# Nanobody replacements against a bacterial RidA family protein

Target, a bacterial RidA family protein: MFKPISTNQAPAAIGPYSQAVDLGNMLFISGQIPLDPNTMEFVSEDIEAQTHQVMKNVGAILKEAGLDYQHLAKASIFLDSMDDFSKVNDIYASYLSEPYPARAAVEVSRLPKGAKVEIEAIAVKN

Starting nanobody (both chains are numbered sequentially): QVQLVESGGGLVQPGRSLRLSCAASGYTLSSSILAWYRQAPGKQRELVASIVKNGKTFYADSVKGRFTISRDNGKNTVYLQMNSLKPEDTAVYYCNVGVEDYWGQGTQVTVSS

Computed backbone of the complex, before any changes:
Amino acid sequence: MFKPISTNQAPAAIGPYSQAVDLGNMLFISGQIPLDPNTMEFVSEDIEAQTHQVMKNVGAILKEAGLDYQHLAKASIFLDSMDDFSKVNDIYASYLSEPYPARAAVEVSRLPKGAKVEIEAIAVKN
Amino acid sequence: QVQLVESGGGLVQPGRSLRLSCAASGYTLSSSILAWYRQAPGKQRELVASIVKNGKTFYADSVKGRFTISRDNGKNTVYLQMNSLKPEDTAVYYCNVGVEDYWGQGTQVTVSS
């Protein structure tokens, strides 16, 4: 029923998951961490650079599905520290336009590979 | 068609200044997130500075206090003013439009005595 989405412009799926799955009218996007898709290394220890890369990874997956950031309906933001929220929020918002997706932002104990930010998202096509 | 063209790079001595420009055609920069990245030989590309939609700016720790990103919406151009240049700043500098992920071809900056 669903169709997996894959692009080399976002970090390769290195486990039992797809970068995204297309359900027809909705796209479920796996949580993105700030890996450079070419090196599979974190782009930086700086939260600003990490947030830019997470948003670019989400954007690359959207583009492969024929969508863009305006199709985002839901985003979940996971932070290793809520002290970073303001910086993350400012950068995240700059990739978007109104109306904004539904959103949660939470602090977690750890993120994969020691990332400072991870964003999971859902897009709708109409 | 969208083009981003960087200019203003060159060879300079340590302590000197350069101003990089990135002129856009086929795309309006006015409401976009804009960034400068750099890539030194043998290193991965790194964010240098960004200017986000609400006008806030962010800088890599290695350039804070020395570099300033700005934009001129009337000229459809983003700038990077680089003061107190160090040999460690030697790299190819790229401008980026974050939403569409457009990149320029890059301009070389070399800081050497």
């Amino acid at each position: 029923m669903f169709k997996p989405i894959s692009t080399n412009q976002a970090p390769a799926a290195i486990g039992p998951y797809s970068q995204a799955v297309d359900l027809g009218n909705m796209l479920f996007i796996s949580g993105q961490i700030p890996l450079d898709p070419n090196t599979m290394e974190f782009v930086s220890e700086d939260i600003e650079a990490q947030t830019h890369q997470v948003m670019k990874n989400v954007g690359a997956i959207l583009k492969e599905a024929g969508l863009d950031y305006q199709h985002l309906a839901k985003a979940s933001i996971f932070l290793d520290s809520m002290d970073d929220f303001s910086k993350v929020n400012d950068i995240y918002a700059s990739y978007l336009s109104e109306p904004y997706p539904a959103r949660a932002a939470v602090e977690v104990s750890r993120l994969p590979k020691g990332a400072k930010v991870e964003i999971e998202a859902i897009a709708v096509k109409n | 068609q969208v083009q981003l063209v960087e200019s203003g790079g060159g060879l300079v001595q340590p302590g000197r200044s350069l101003r990089l420009s990135c002129a856009a055609s086929g795309y309006t920069l006015s409401s976009s997130i804009l960034a400068w990245y750099r890539q030194a030989p043998g290193k991965q590309r790194e964010l240098v500075a960004s200017i986000v939609k609400n006008g806030k700016t962010f800088y890599a720790d290695s350039v804070k206090g020395r570099f300033t990103i700005s934009r001129d919406n009337g000229k459809n151009t983003v700038y990077l003013q680089m003061n107190s240049l160090k040999p460690e700043d030697t790299a190819v500098y790229y401008c980026n439009v974050g939403v569409e992920d457009y990149w320029g071809q890059g301009t070389q900056v070399t800081v050497s005595s």

All structures here are computed rather than measured, as is every judgment of whether a change strengthens, weakens or preserves binding.

## F58H

Mutant F58H, in CDR2, is predicted to be affinity-enhancing. Phe58 lies against the target's Glu48, Lys87, Asp90 and Ile91. His58 keeps only the packing on Glu48, but hydrogen-bonds to it and to the target's Asp46. The binder's Ile33 and Ser50 also stop packing on target His52. A polar ring seems to suit this acidic patch well enough to outweigh the lost packing. This mutant becomes the template, the design on which further replacements are made.

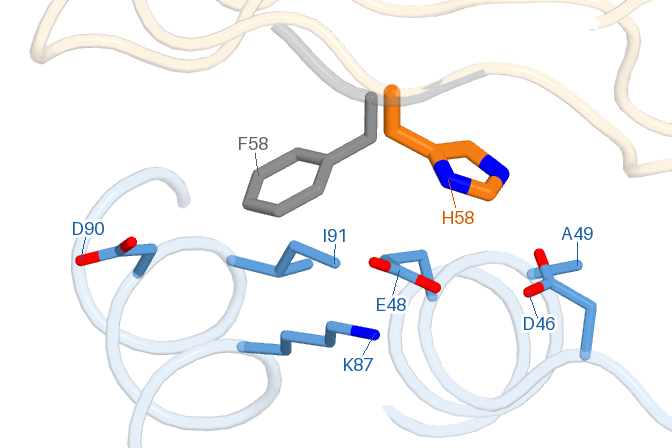
F58H near target Asp46, Glu48, Lys87, Asp90 and Ile91, with the old side chain gray, the new one orange and target residues blue. Each close-up shows one of several predicted models, with close polar atoms joined by dashes; the description keeps to bonds found in a majority of the models.

## S50T

For S50T, in CDR2, the predicted outcome is a large loss of affinity. Ser50 hydrogen-bonds to target His52, whereas Thr50 only packs against it, and the pose shifts. Some packing appears elsewhere, but binder Val52 leaves target Ile91, and hydrogen bonds break between binder Gln44 and target Thr39 and between binder Lys53 and target Ser94. Threonine's extra methyl group probably does not fit with the hydroxyl in its bonding position. Ser50 stays.

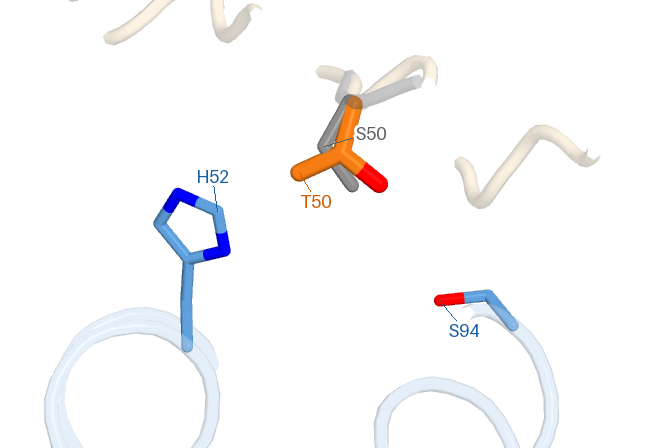
S50T near target His52 and Ser94, with the old binder laid onto the new pose.

## N96D

When N96D, in CDR3, is evaluated for binding, the computed call is strongly unfavorable. Asn96 hydrogen-bonds to target Lys56. Aspartate might be expected to make this a salt bridge, yet the mutant cannot be placed reliably on the target, so no contacts explain the result. An opposite charge nearby does not guarantee a gain.

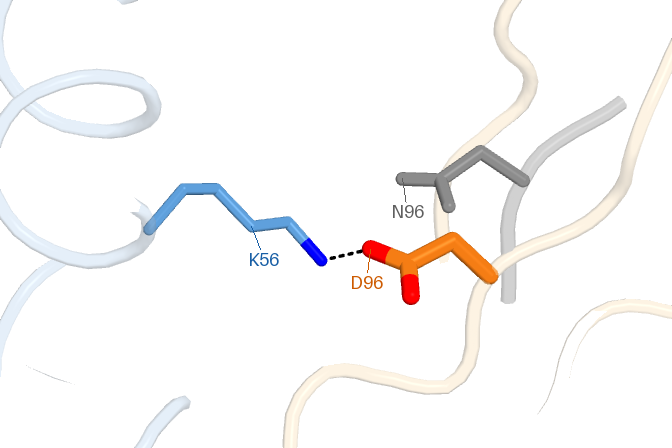
N96D beside target Lys56.

## V99F

Mutant V99F, also in CDR3, is predicted to lower affinity sharply. Val99 rests against the target's Tyr69 and Tyr95. With phenylalanine, the model finds no trustworthy binding arrangement. The ring may be too large for a space that valine fills, though this cannot be checked from contacts.

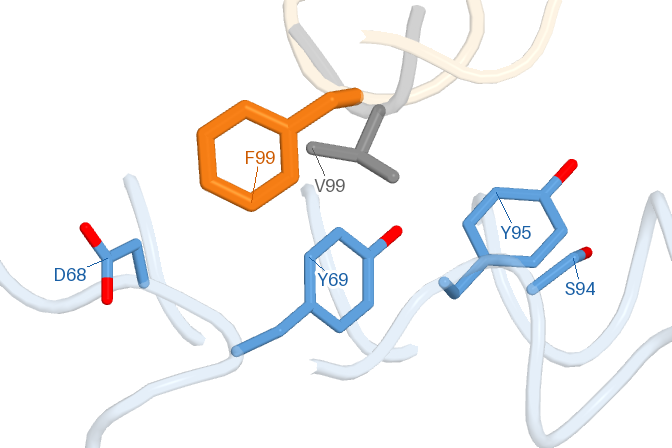
V99F near target Asp68, Tyr69, Ser94 and Tyr95.

## I33P

For I33P, in CDR1, the predicted outcome is a gain of affinity. Proline packs on the target's Ser94 and Tyr95, just as isoleucine does, so the differences lie elsewhere. Binder Tyr37 gains a hydrogen bond to target Lys56, and binder Ser50 packs on target His52 again, while binder Asn54 loses a hydrogen bond to target Asp90. The compact ring may stiffen the loop and let its neighbors settle closer. The template now carries F58H and I33P.

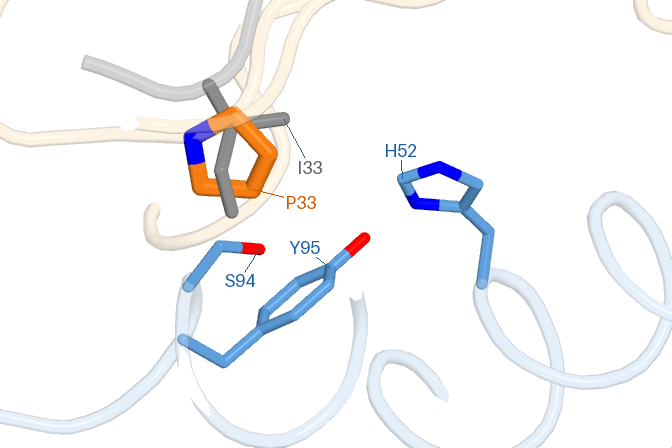
I33P near target His52, Ser94 and Tyr95.

## G98N

The computed call on G98N, in CDR3, is strongly unfavorable. Gly98 only grazes the target's Lys56, Tyr69 and Tyr95, which might suggest room for a side chain. Asparagine, however, leaves the complex without a dependable model. Glycine may be needed for its small size or for the backbone angles it permits.

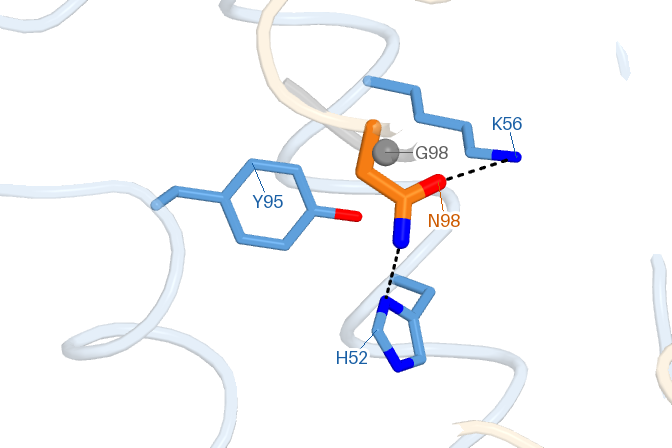
G98N near target His52, Lys56 and Tyr95.

## V52A

Mutant V52A, in CDR2, is predicted to be affinity-lowering. Val52 packs on Ile91 and Ser94 in a target helix. Ala52 no longer reaches Ile91 and only brushes Ser94. Trimming the side chain likely leaves nonpolar surface uncovered, and the template keeps valine.

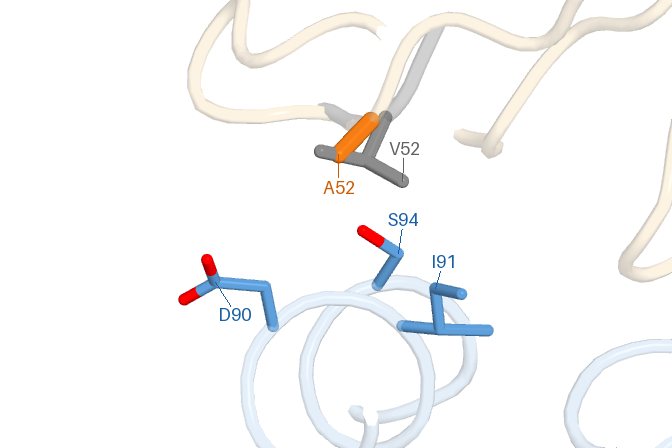
V52A near target Asp90, Ile91 and Ser94.

## P33L

For P33L, the predicted outcome is a large loss of affinity. Leucine keeps proline's packing on target Ser94 and Tyr95 and also reaches target His52. However, binder Ser50 stops packing on that histidine, and binder Tyr37 loses its hydrogen bond to target Lys56. Both contacts arrived with proline, which suggests that a bulkier residue here holds its neighbors away. Pro33 stays.

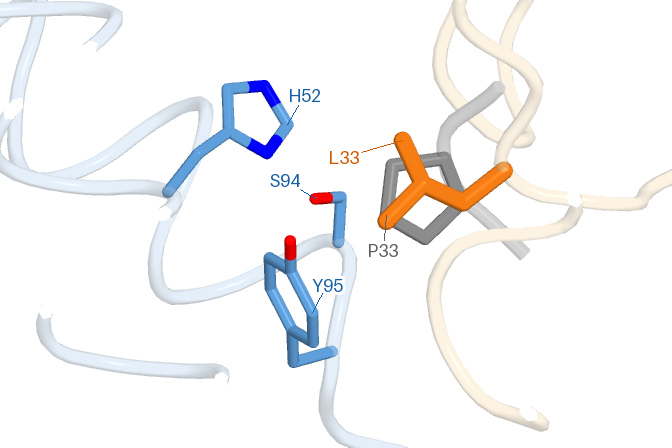
P33L near target His52, Ser94 and Tyr95.

## H58K

Evaluated against the template, H58K is predicted to be strongly unfavorable. His58 packs on target Glu48 and hydrogen-bonds to it. Lys58 keeps the packing but forms neither a hydrogen bond nor a salt bridge, despite its positive charge. Phenylalanine also lacks that bond, so histidine's advantage plausibly comes from a polar group held in the right place by a rigid ring.

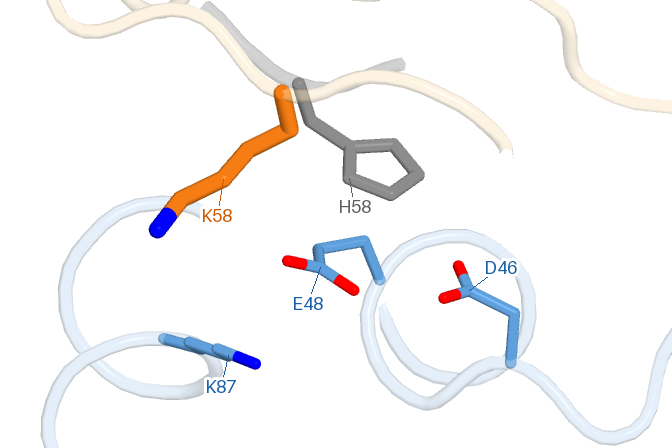
H58K near target Asp46, Glu48 and Lys87.

## S32T

Mutant S32T, in CDR1, is predicted to be roughly affinity-preserving. Serine and threonine both make only marginal contact with target Ser94, so the added methyl group probably has little to disturb. The hydrogen bond from binder Tyr37 to target Lys56 disappears at no clear cost, suggesting that this bond alone does not explain the results at position 33. The template keeps Ser32.

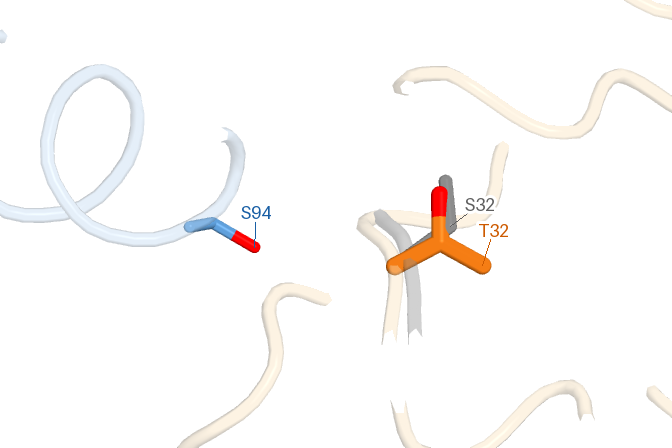
S32T beside target Ser94.

## G98E

For G98E, the predicted outcome is a steep loss of affinity. Glutamate could in principle pair with target Lys56, which Gly98 lightly touches, but no credible complex emerges. As with asparagine, the difficulty may be the presence of a side chain.

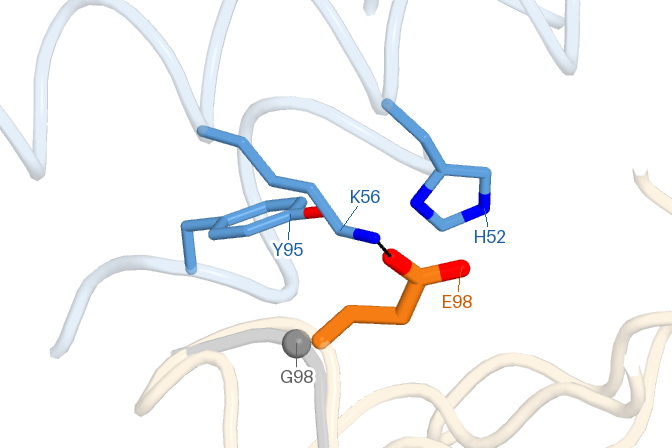
G98E near target His52, Lys56 and Tyr95.

## K53L

The computed call on K53L, in CDR2, is strongly unfavorable. Lys53 packs on target Ser94 and hydrogen-bonds to the backbone of Ser94 and Leu96, where a helix gives way to a loop. Leu53 preserves the packing but loses the hydrogen bonds. Helix ends often expose backbone carbonyls, and lysine's amino group probably satisfies them as a hydrocarbon cannot.

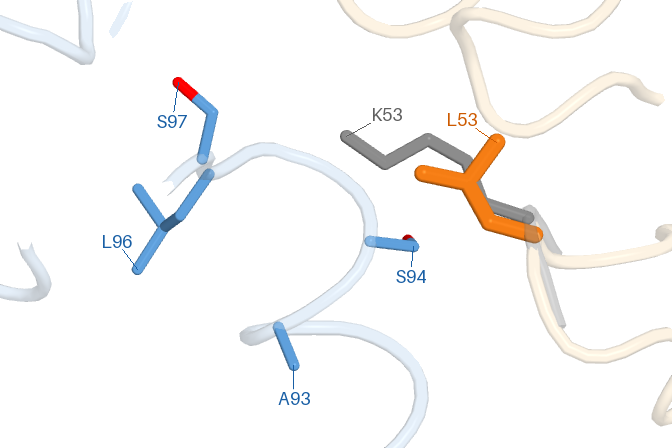
K53L near target Ala93, Ser94, Leu96 and Ser97.

## G98D

Mutant G98D is predicted to be strongly affinity-lowering. Aspartate offers glutamate's charge on a shorter side chain, yet glycine's light contact with target Lys56, Tyr69 and Tyr95 again gives way to an uncertain placement. Shortening the acid does not help.

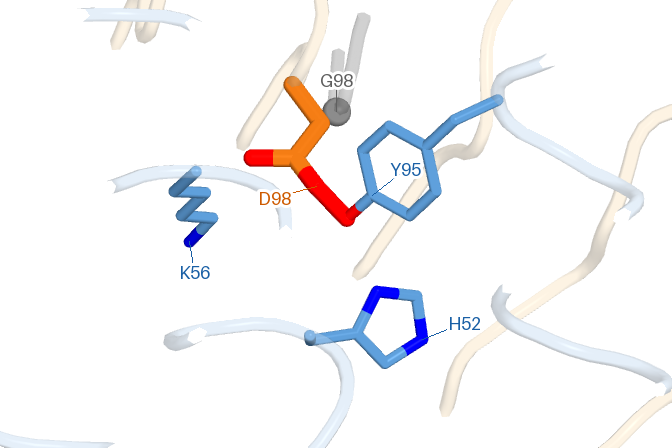
G98D near target His52, Lys56 and Tyr95.

## G98Y

For G98Y, the predicted outcome is a large drop in affinity. An aromatic ring might stack with the target tyrosines beside Gly98, but the model yields no reliable pose to inspect. Since tyrosine and asparagine are both neutral, negative charge alone cannot account for the losses here.

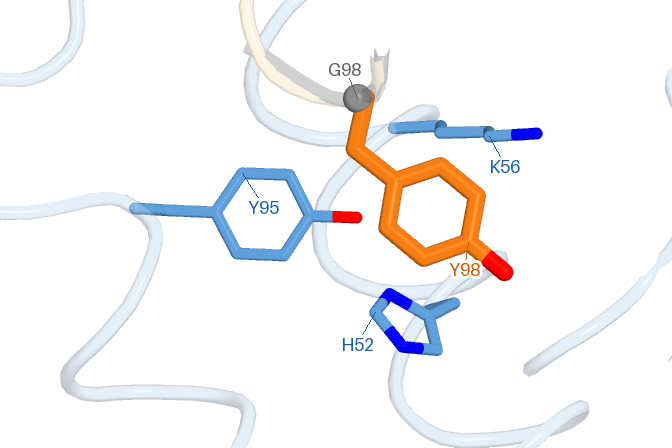
G98Y near target His52, Lys56 and Tyr95.

## V52L

When V52L is evaluated for binding, the computed call is favorable. Leucine retains valine's packing on target Ile91 and Ser94 and extends it to target Asp90. Predicted affinity thus rises from alanine through valine to leucine, consistent with fuller coverage of this helix face. V52L joins F58H and I33P in the template.

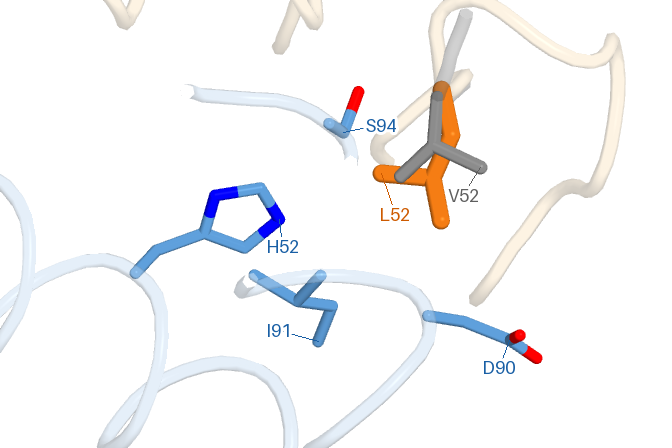
V52L near target His52, Asp90, Ile91 and Ser94.

## G98R

Mutant G98R is predicted to lower affinity greatly. Arginine puts a long, positive side chain where glycine skims target Lys56, Tyr69 and Tyr95, and the binder's position becomes uncertain. Repulsion from the lysine is possible, but acidic and neutral replacements also fare badly. Tight space or backbone geometry is the likelier shared cause, and Gly98 stays.

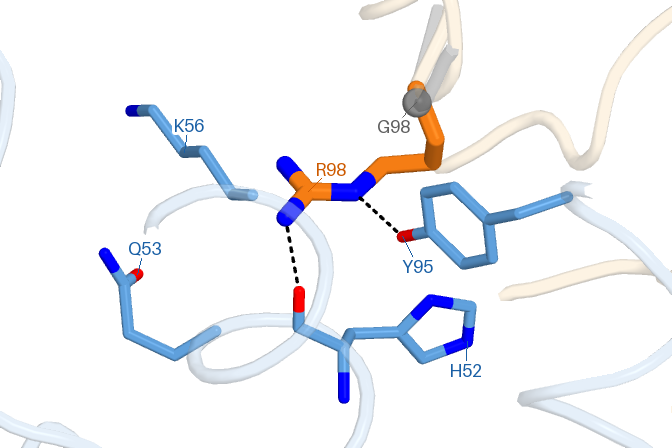
G98R near target His52, Gln53, Lys56 and Tyr95.

## The resulting design

The best design overall carries I33P, V52L and F58H. It is predicted to bind far better than the starting nanobody, and its interface is modelled with confidence.

Its sequence: QVQLVESGGGLVQPGRSLRLSCAASGYTLSSSPLAWYRQAPGKQRELVASILKNGKTHYADSVKGRFTISRDNGKNTVYLQMNSLKPEDTAVYYCNVGVEDYWGQGTQVTVSS

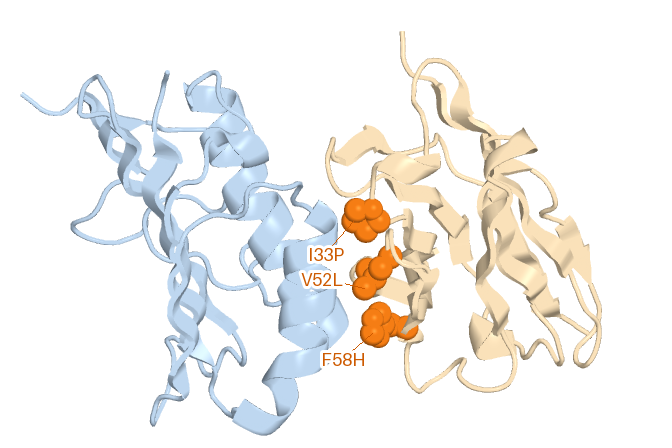
The whole final complex, with the target pale blue, the binder pale orange and the side chains that differ from the start as orange spheres.

## What this target wants from a binder

The predictions favor nonpolar side chains sized closely to the target's helical surface. Binder Leu52 covers target Asp90, Ile91 and Ser94, compact Pro33 rests on target Ser94 and Tyr95, and Val99 meets target Tyr69 and Tyr95.

They also favor well-placed hydrogen-bonding groups on the binder: His58 for target Glu48, Ser50 for target His52, Lys53 for the target backbone at Ser94 and Leu96, and neutral Asn96 for target Lys56. Salt bridges join binder Asp101 to target Lys56 and binder Lys56 to target Asp90, though no replacement tests them.

The predictions argue against replacing binder Gly98, adding bulk at binder positions 33, 50 or 99, shrinking position 52, or exchanging Lys53 for a hydrocarbon side chain. They also discourage adding a charge simply because the target has an opposite one nearby, since each such replacement at positions 58, 96 and 98 sharply lowers the computed affinity.